Designing a minibinder for an Escherichia coli Eco57I methylase domain protein

The target is the Eco57I restriction-modification methylase domain-containing protein from Escherichia coli, possibly a single domain of it: MNLKKYVDYFDCVITNPPWENIKPDSRELDFFEPSMKSMYIDSLREFDDYLSRVLPYSQPKRKFAGWGTNLSRVGAELSLEICNKNGLVAIVMPASFFADEQSYILREKFFNSGRIDCINYYPAEAKLFGGADVSSCSFIFNKGESLNDNIQLSVYDEKT

The starting design is a 91-residue minibinder: GYYVITVTLKLAADGDKLKLEDITVSSSKSKIKSVEIKKDGDEVIIEVTTTDSTLTVNVKGLSNKYVGIIIIYEKHEEGRPASKEIVKPPV

Predicted starting complex, target first:
């Protein structure tokens, strides 16, 4: 898929991107012969390098052992780019998106490209029975210039 | 039980223009017990004690020049230590 073809294309983007980091899985490495290990790592490097070029705001402040691209930030930047001018993005992210250093540049890009409204936080406690204890958020982003200078932030315990 | 919800707005350099009177806090289901709003350097700290797990904060007049939102969510149940969640990864 040619990403430039879809820049400013969709009126509405609704997404929940994967939240995984791009890095070699040590258990998969244990299954590969040496030449296959090299091919596996090279493929991940090529993918990471490609994303770094086309979605640069998704990139962390620094990488450890050459890794650090998170697919949640990749999905967020992609959604922003393919959203039409005056379009809308509705997205679910790790709650840390609004606070962590790794997302700072991407947050700035969002804030300079439009307005983030309707930020909803879901405490990790609400997911005690559903797996990983990770808090999440959702937000609505309106691309383009906005006359609305209000930010609505809501915190939910969704079980009640 | 009750909740203590702390929302910290980390402001950009021109955030000094934000007036505390332009921040409103509401709850959809039950009574807010207390609201404390203060500005400490480049941060505005909003601490709300409420019996409602749902809280809405509206910030009027803030330009696109703030840098982050930090939430501390504390749930207080009788006979148990308070549970606490911070939406900021540790350093």
């Amino acid at each position: 898929m040619n990403l430039k073809k879809y820049v400013d294309y969709f009126d509405c983007v609704i997404t929940n991107p994967p939240w995984e980091n791009i890095k070699p899985d040590s258990r998969e490495l244990d299954f590969f012969e040496p030449s296959m290990k090299s091919m596996y790592i090279d493929s991940l490097r090529e993918f990471d390098d490609y994303l770094s070029r086309v979605l640069p705001y998704s990139q962390p402040k620094r990488k450890f052992a050459g890794w650090g691209t998170n697919l949640s930030r990749v999905g967020a930047e992609l959604s922003l780019e393919i959203c039409n001018k005056n379009g809308l993005v509705a997205i679910v992210m790790p709650a840390s998106f609004f606070a962590d250093e790794q997302s700072y540049i991407l947050r700035e890009k969002f804030f300079n490209s439009g307005r983030i409204d309707c930020i909803n936080y879901y405490p990790a406690e609400a997911k005690l029975f559903g797996g990983a204890d990770v808090s999440s958020c959702s937000f609505i982003f309106n691309k383009g210039e906005s006359l609305n200078d209000n930010i609505q932030l809501s915190v939910y315990d969704e079980k009640t | 039980g009750y909740y203590v919800i702390t929302v910290t707005l980390k402001l950009a350099a021109d955030g000094d223009k934000l007036k505390l009177e332009d921040i409103t806090v509401s709850s959809s289901k039950s009574k807010i017990k207390s609201v404390e709003i203060k500005k400490d350097g480049d941060e505005v700290i909003i601490e709300v004690t409420t019996t409602d797990s749902t809280l809405t904060v509206n910030v009027k007049g803030l330009s696109n020049k703030y840098v982050g939102i930090i939430i501390i969510y504390e749930k207080h149940e009788e006979g148990r230590p308070a549970s606490k969640e911070i939406v900021k990864p540790p350093v």

All structures and binding outcomes here are computational estimates, and none has been measured.

The starting design serves as the template, the best design so far. What happens when it receives the replacements Y3K, Y73R and E85D? Its Tyr3 grazes target Asp157, and its Tyr73 rests on target Pro123, Val155 and Asp157. Its Glu85 lies against target Pro123 and Ala124 and hydrogen-bonds to Ser135 and the Ala124 backbone.

Prediction: The variant scores level with the template, which is kept. The pose shifts and binder Lys3 forms a salt bridge with target Asp157, while binder Arg73 and Asp85 make no lasting contact and Pro89 leaves target Asp100. The new charge pair may offset these losses.

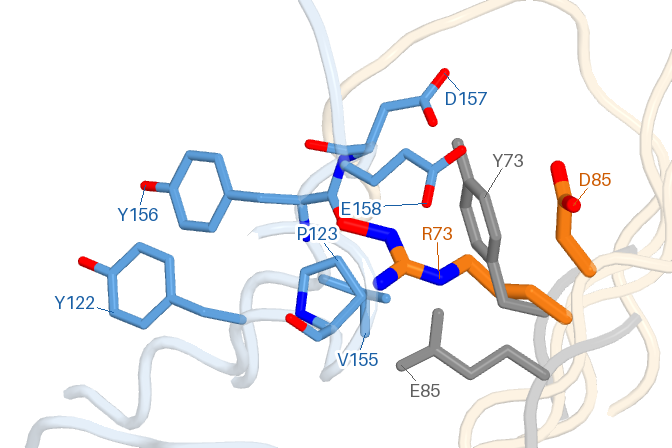
E85D and Y73R near target Pro123, Val155 and Asp157, with the old binder laid onto the new pose, old side chains in gray, new ones in orange and target residues in blue. Only one of the repeated predictions is pictured each time, with dashes for its possible hydrogen bonds; the text counts only contacts that most of the models share.

How does a variant with L62I and Y73L compare? The binder's loop residue Leu62 leans on target Ile151, and its strand residue Tyr73 covers target Pro123, Val155 and Asp157.

Prediction: The modelled interface is about as good as before, so the template stays. Binder Ile62 only brushes target Asp149, and Leu73 only brushes target Pro123 and Val155. Binder Val59 also loses its backbone bond to target Ile151. The contacts do not explain why these losses cost so little.

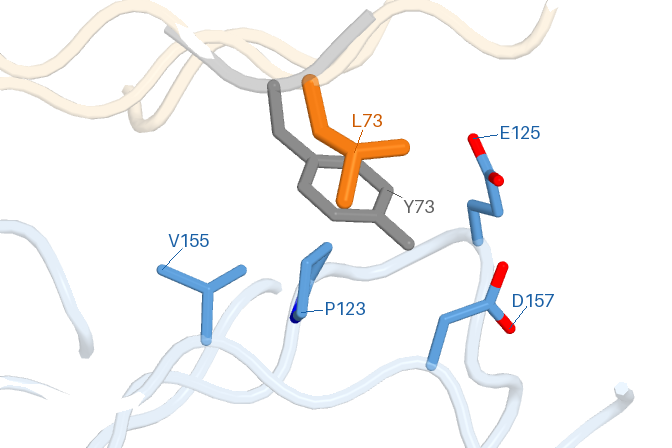
Y73L beside target Pro123, Glu125, Val155 and Asp157.

What does V87A do? Val87, on the binder's last strand, packs against target Ala95 and Tyr121.

Prediction: Little changes, and the replacement is not adopted. Binder Ala87 still reaches target Ala95 but no longer Tyr121, which suggests that this contact with the ring is dispensable.

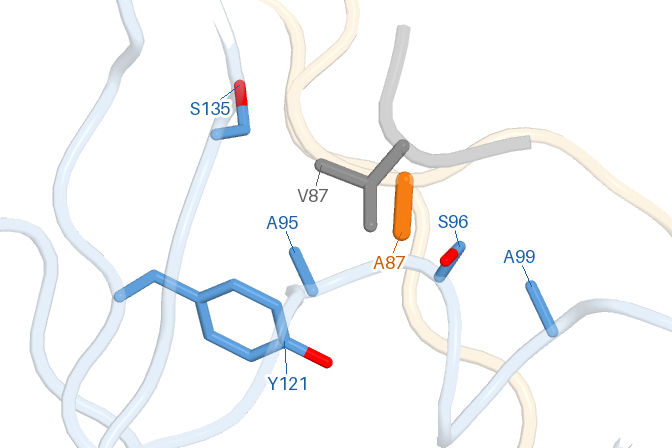
V87A with target Ala95, Ala99 and Tyr121.

What follows from S53A with V59A? Binder Ser53, in a loop, touches target Asp157 and hydrogen-bonds to Thr160, while binder Val59 pairs its backbone with that of target Ile151.

Prediction: This variant ties with the template, which remains. Binder Ala53 stays against target Asp157 but has no hydroxyl to offer Thr160. Binder Ala59 merely skims target Asp149, Asn150 and Ile151. Each end of this binder segment seems able to spare a hydrogen bond.

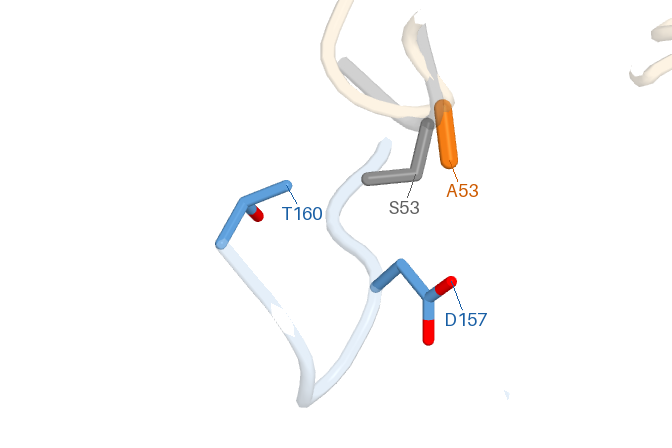
S53A next to target Asp157 and Thr160.

How does L62M fare alone? The binder's Leu62 sits against target Ile151.

Prediction: It scores much like the template and is set aside. Binder Met62 gives up target Ile151 for a faint contact with Asp149. As with isoleucine here, the result implies that the leucine's packing contributes little.

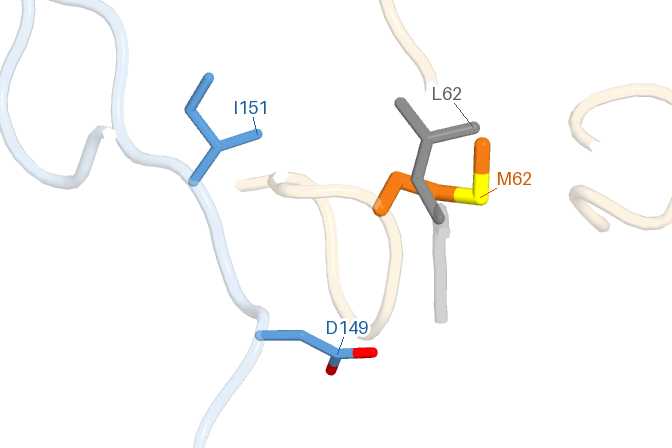
L62M near target Asp149 and Ile151.

What comes of K29R, L55Q and V57A together? Binder Lys29, in a loop, has no stable contact with the target. Binder Leu55 and Val57 share a strand and form backbone hydrogen bonds with target Val155 and Leu153, respectively.

Prediction: The variant is a far poorer predicted binder and is discarded. It cannot be placed reliably on the target. Backbone bonds require no particular side chain, but a polar glutamine and a small alanine may remove the hydrophobic support that positions this strand. No replacement here is tested alone, so the cause is uncertain.

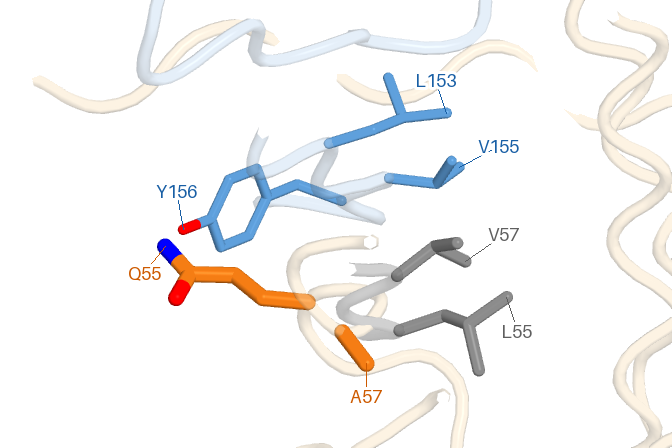
L55Q and V57A by target Leu153, Val155 and Tyr156, with the variant laid onto the template's pose.

What is the effect of Y3F plus K60E? Binder Tyr3 lightly touches target Asp157, and binder Lys60, at the end of the paired strand, lightly touches target Asp149 and Asn150.

Prediction: The modelled interface holds steady, and the template is retained. Binder Phe3 remains marginal, Glu60 settles against target Asn150, and Ile5 gains packing on target Val155. Even beside the target's acidic Asp149, the charge at binder position 60 appears to matter little.

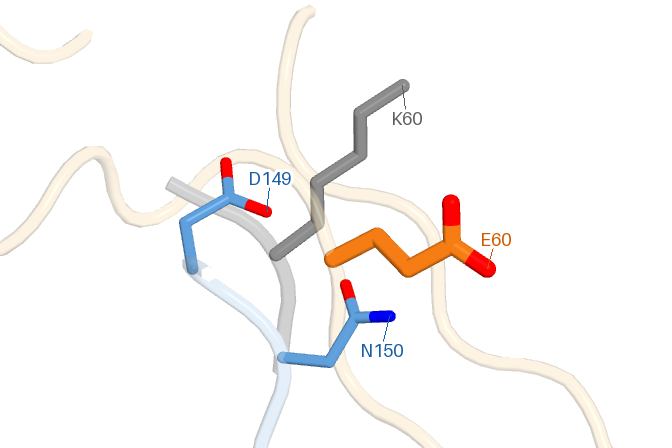
K60E alongside target Asp149 and Asn150.

And K60H, which replaces the same binder lysine at the fringe of target Asp149 and Asn150?

Prediction: Again there is no real difference, and the template stands. Binder His60 packs on target Asn150 as glutamate does, so that contact probably adds little.

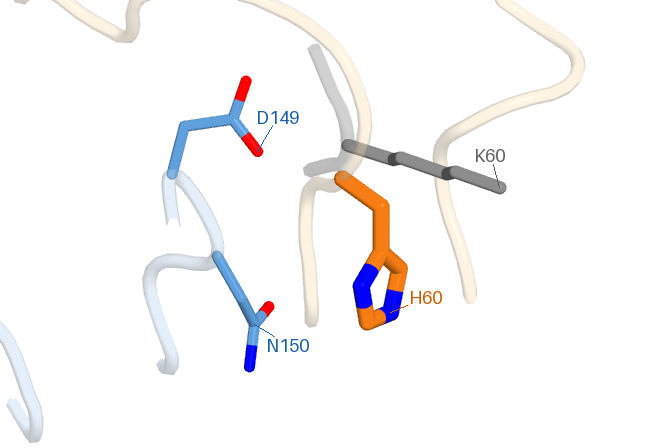
K60H alongside target Asp149 and Asn150.

What happens with S53H, N58Y and K75Y? Binder Ser53 contacts target Asp157 and bonds to Thr160, binder Asn58 grazes target Ile151 and Gln152, and binder Lys75 makes a salt bridge with target Asp157.

Prediction: The variant scores far below the template and is dropped. No dependable binding arrangement emerges. The bulky rings may crowd the paired strand and its surroundings, and tyrosine cannot keep the salt bridge. Since alanine is tolerated at binder position 53, losing the serine hydroxyl is unlikely to be the whole explanation.

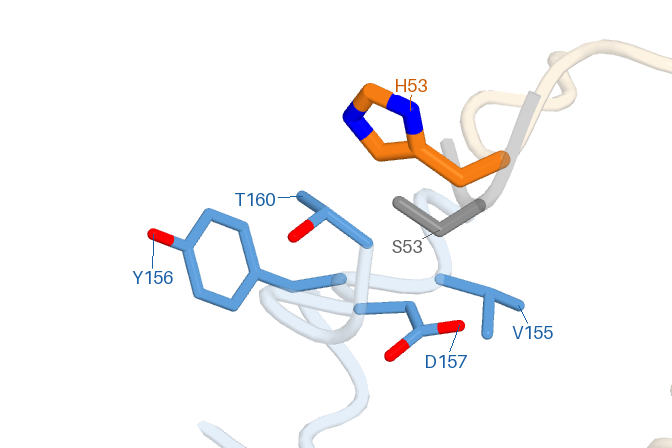
S53H near target Val155, Tyr156, Asp157 and Thr160.

How does Y73H compare? The ring of binder Tyr73 lies across target Pro123, Val155 and Asp157.

Prediction: The two designs are roughly equal, and tyrosine stays. Binder His73 keeps only a slight contact with target Val155. Together with the arginine and leucine variants, this suggests that the template depends little on the large ring.

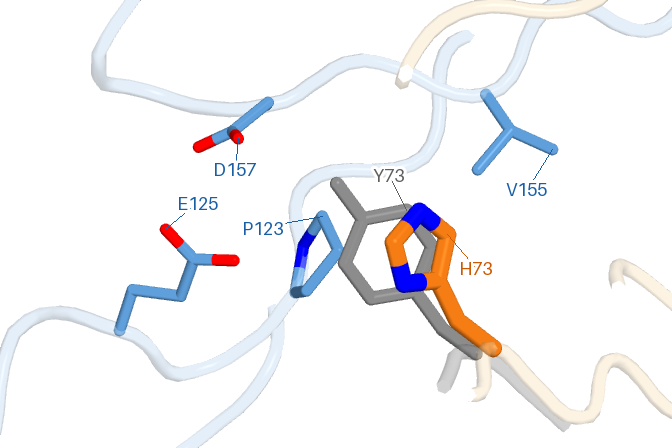
Y73H among target Pro123, Glu125, Val155 and Asp157.

What do V57L and K60I bring? Binder Val57 is backbone-bonded to target Leu153, and binder Lys60 sits at the edge of target Asp149 and Asn150.

Prediction: The modelled interface neither improves nor deteriorates, so neither replacement is kept. Binder Leu57 preserves the backbone bond, and Ile60 rests on target Asn150. Binder Tyr3 and Ile5 pick up packing on target Asp157 and Val155, respectively. Position 57 apparently accepts a somewhat larger aliphatic side chain.

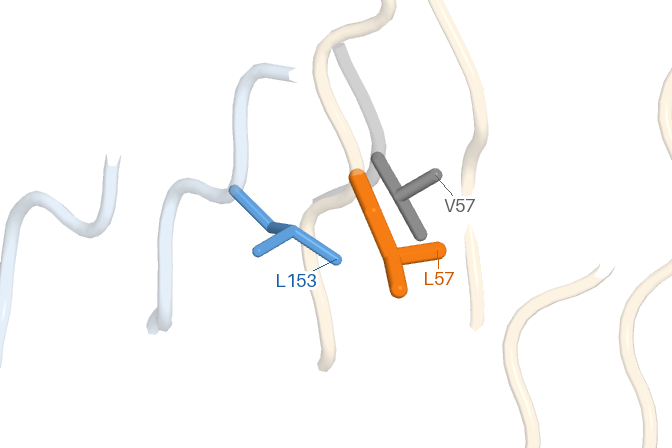
V57L opposite target Leu153.

What about K60E, E85F and P89E? Binder Lys60 skims target Asp149 and Asn150. Binder Glu85 packs on target Pro123 and Ala124, with hydrogen bonds to Ala124 and Ser135, and binder Pro89 touches target Asp100.

Prediction: The variant scores on a par with the template and is not taken forward. Binder Glu60 meets target Asn150, while Phe85 packs on target Glu125 and bonds through its backbone to Tyr121. Binder Glu89 contacts target Asp100 and Glu101, bonding to the latter's backbone but approaching its negative charge. Binder Leu62 gains packing on target Asp149 as Gly61 loses its bond there. Gains and losses plausibly cancel.

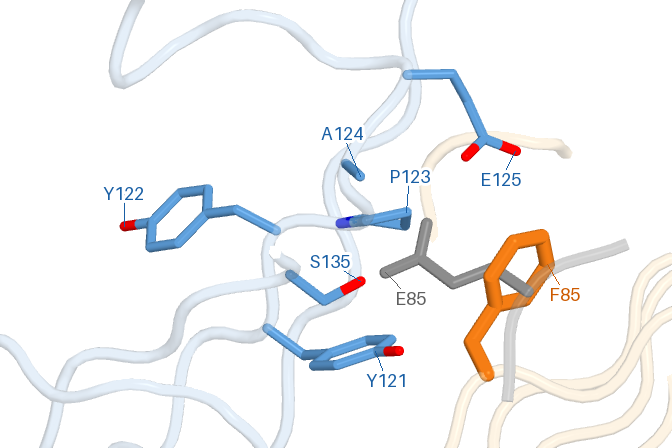
E85F with target Tyr121, Pro123, Ala124, Glu125 and Ser135.

What does K88P do? Lys88, in the binder's tail, makes only glancing contact with target Ala99.

Prediction: The modelled interface improves, and this variant becomes the template. Binder Pro88 nestles against the target's helical residues Ala95, Ser96 and Ala99, and Ile69 gains contact with target Leu153. A compact, rigid ring probably suits these small side chains better than a long, charged lysine. The gain comes despite lost contacts from binder Gly61, Glu85 and Pro89 to target Asp149, Ser135 and Asp100, respectively.

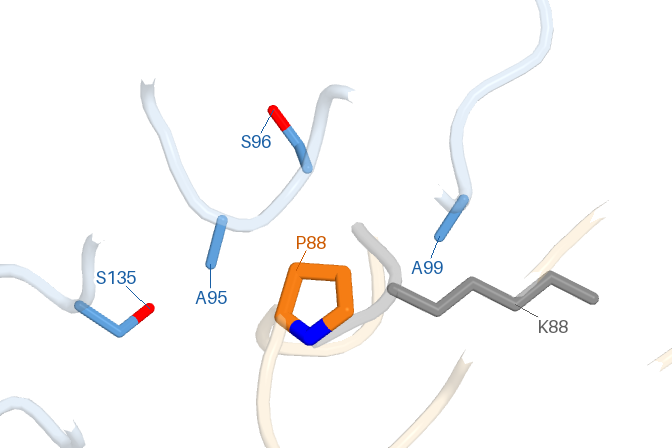
K88P beside target Ala95, Ser96 and Ala99.

How do L55W and L62F fare on this template? Binder Leu55 pairs its backbone with target Val155. Binder Leu62 now does the same with target Asp149, while packing on Ile151.

Prediction: The variant is a poorer predicted binder, and both leucines stay. The backbone bonds survive, binder Phe62 still touches target Ile151, and Trp55 adds packing on target Val155. Binder Val57 also packs on target Leu153, and Glu85 regains its bond to target Ser135. These contacts do not account for the decline, though one or both rings may strain the binder's own packing.

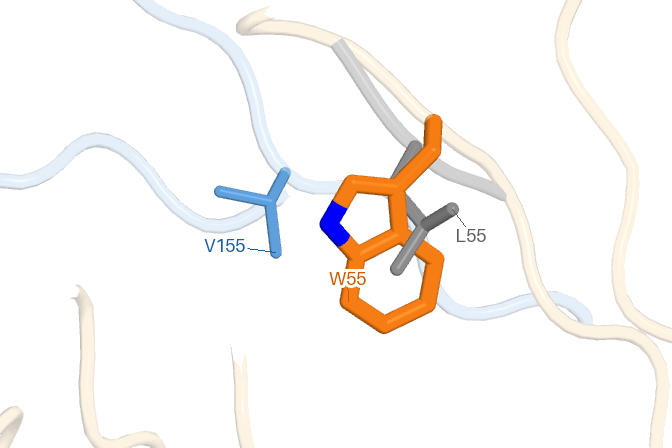
L55W next to target Val155.

What results from N58S, V59I and Y66P? On the paired strand, binder Asn58 brushes target Asn150, Ile151 and Gln152, and Val59 is backbone-bonded to target Ile151. In the following loop, binder Tyr66 lies on target Phe98, Phe111 and Ile151.

Prediction: This combination scores above the template and takes its place. Binder Ser58 remains peripheral, and Ile59 keeps the backbone bond. Binder Pro66 holds on to target Phe111 and Ile151 and trades Phe98 for Asn148. Binder Leu62 gains packing on target Asp149, while Val67 and Val87 lose target Tyr104 and Ser135, respectively. Proline may stiffen the loop and isoleucine may fill space better, but their contributions cannot be separated from each other or from the serine's.

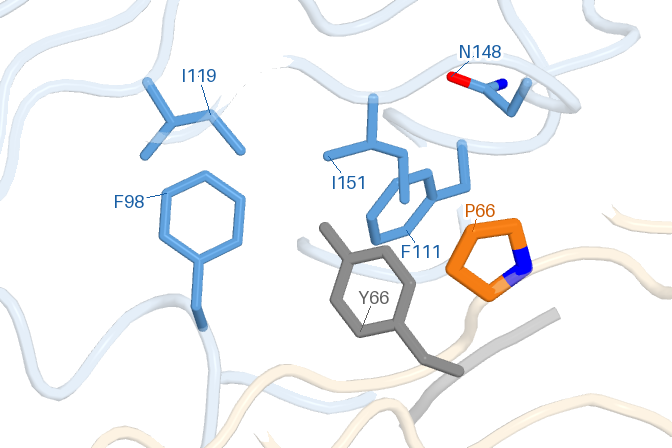
Y66P among target Phe98, Phe111, Asn148 and Ile151.

What changes with S53P and T54N? In the loop leading into the paired strand, binder Ser53 touches target Asp157 and Thr54 touches target Tyr156.

Prediction: The result is a better predicted binder, and both replacements enter the template. Binder Pro53 packs on target Thr160, while Asn54 hydrogen-bonds to Thr160 and the backbone of Asp157. Binder Ile5, Ile59 and Tyr73 gain packing on target Val155, Ile151 and Tyr121, respectively, and Val7 leaves target Leu153. A firmer turn and an amide suited to the target's polar tail could explain the gain, which belongs to the pair.

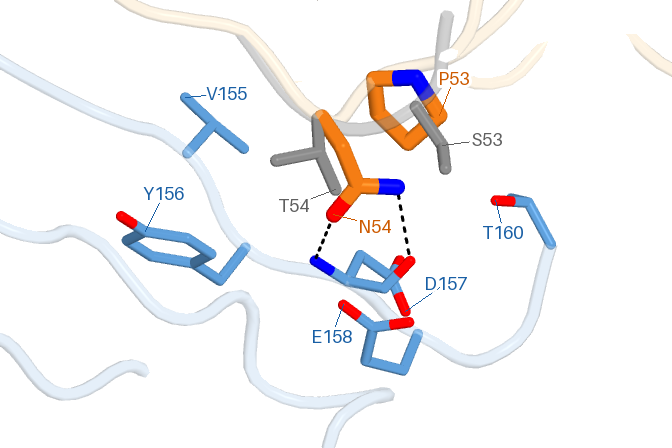
T54N and S53P near target Tyr156, Asp157 and Thr160.

How does V67Y compare? Val67, at the start of the binder's next strand, hydrogen-bonds through its backbone to target Arg107.

Prediction: The modelled interface deteriorates, so valine is retained. Binder Tyr67 packs on target Phe111 and Ile119, but the Arg107 bond disappears. Binder Ile69 gains target Tyr121 and Leu153, and Glu85 bonds to the backbone of target Glu125. Meanwhile binder Lys60 and Gly61 lose target Asn150, and Ile5 loses target Val155. Accommodating the ring probably displaces the binder enough to outweigh the new contacts.

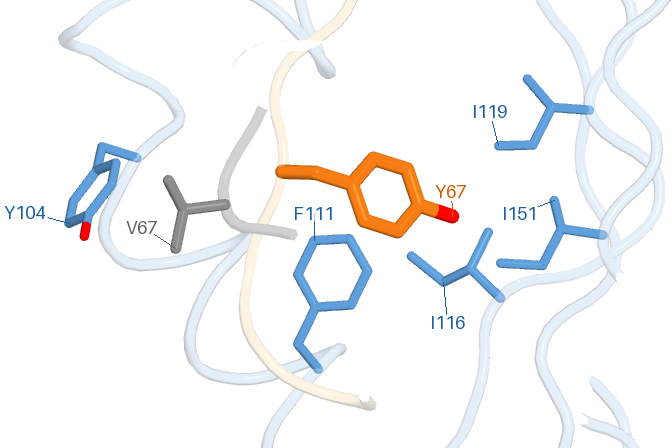
V67Y with target Tyr104, Phe111 and Ile119.

What does E85D do by itself? Binder Glu85 now hydrogen-bonds to target Tyr121, Ser135 and the Ala124 backbone, and packs on Pro123 and Ala124.

Prediction: The variant scores about the same as the template, which is kept. The shorter binder Asp85 loses the packing but maintains the hydrogen bonds, so the extra length of glutamate seems unnecessary.

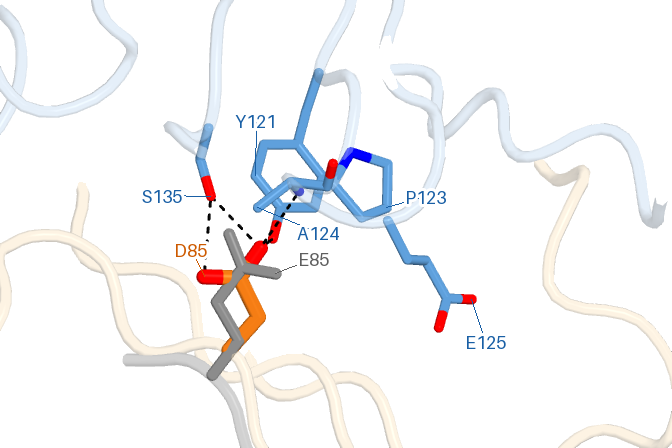
E85D with target Tyr121, Pro123, Ala124 and Ser135.

Which design comes out best overall? It carries S53P, T54N, N58S, V59I, Y66P and K88P, has a confidently modelled interface, and is a far better predicted binder than the starting design.

Its sequence is: GYYVITVTLKLAADGDKLKLEDITVSSSKSKIKSVEIKKDGDEVIIEVTTTDPNLTVSIKGLSNKPVGIIIIYEKHEEGRPASKEIVPPPV

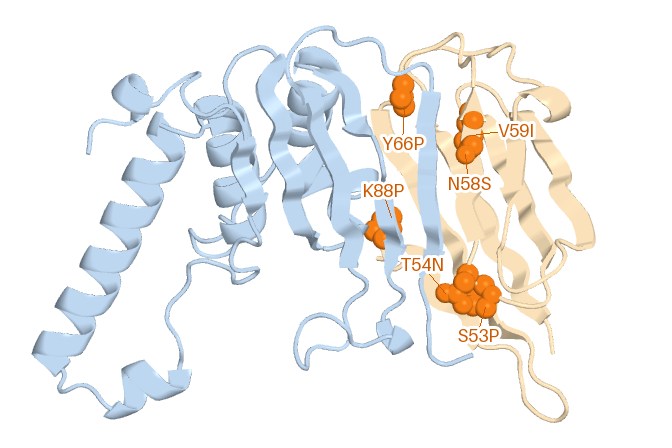
The whole final complex, with the target in pale blue, the binder in pale orange and side chains that differ from the start as orange spheres.

What does this target want from a binder? The predictions favor a strand that pairs backbone to backbone with target Val155, Leu153 and Ile151, using medium-sized aliphatic residues at binder positions 55, 57 and 59. Binder Thr56 adds a hydrogen bond to target Ser154, and Gly61 and Leu62 extend the pairing to target Asp149. Alongside, binder Val67 bonds to target Arg107, Ile69 pairs with and packs on target Phe98, and Ile71 covers target Tyr121 and Leu153.

Around this core, the models favor compact, rigid side chains. The clearest case is binder Pro88, against the target surface around Ala99. Binder Pro66 near target Phe111, and Pro53 with the hydrogen-bonding Asn54 near target Thr160, are supported only as parts of combinations. Binder positions 3, 60, 73, 85 and 87 tolerate the alternatives tried.

The predictions argue against tyrosine at binder position 67 and, less specifically, against combinations that put large rings in or near the paired strand or strip hydrophobic bulk from positions 55 and 57. Additional contacts alone do not guarantee a better predicted binder.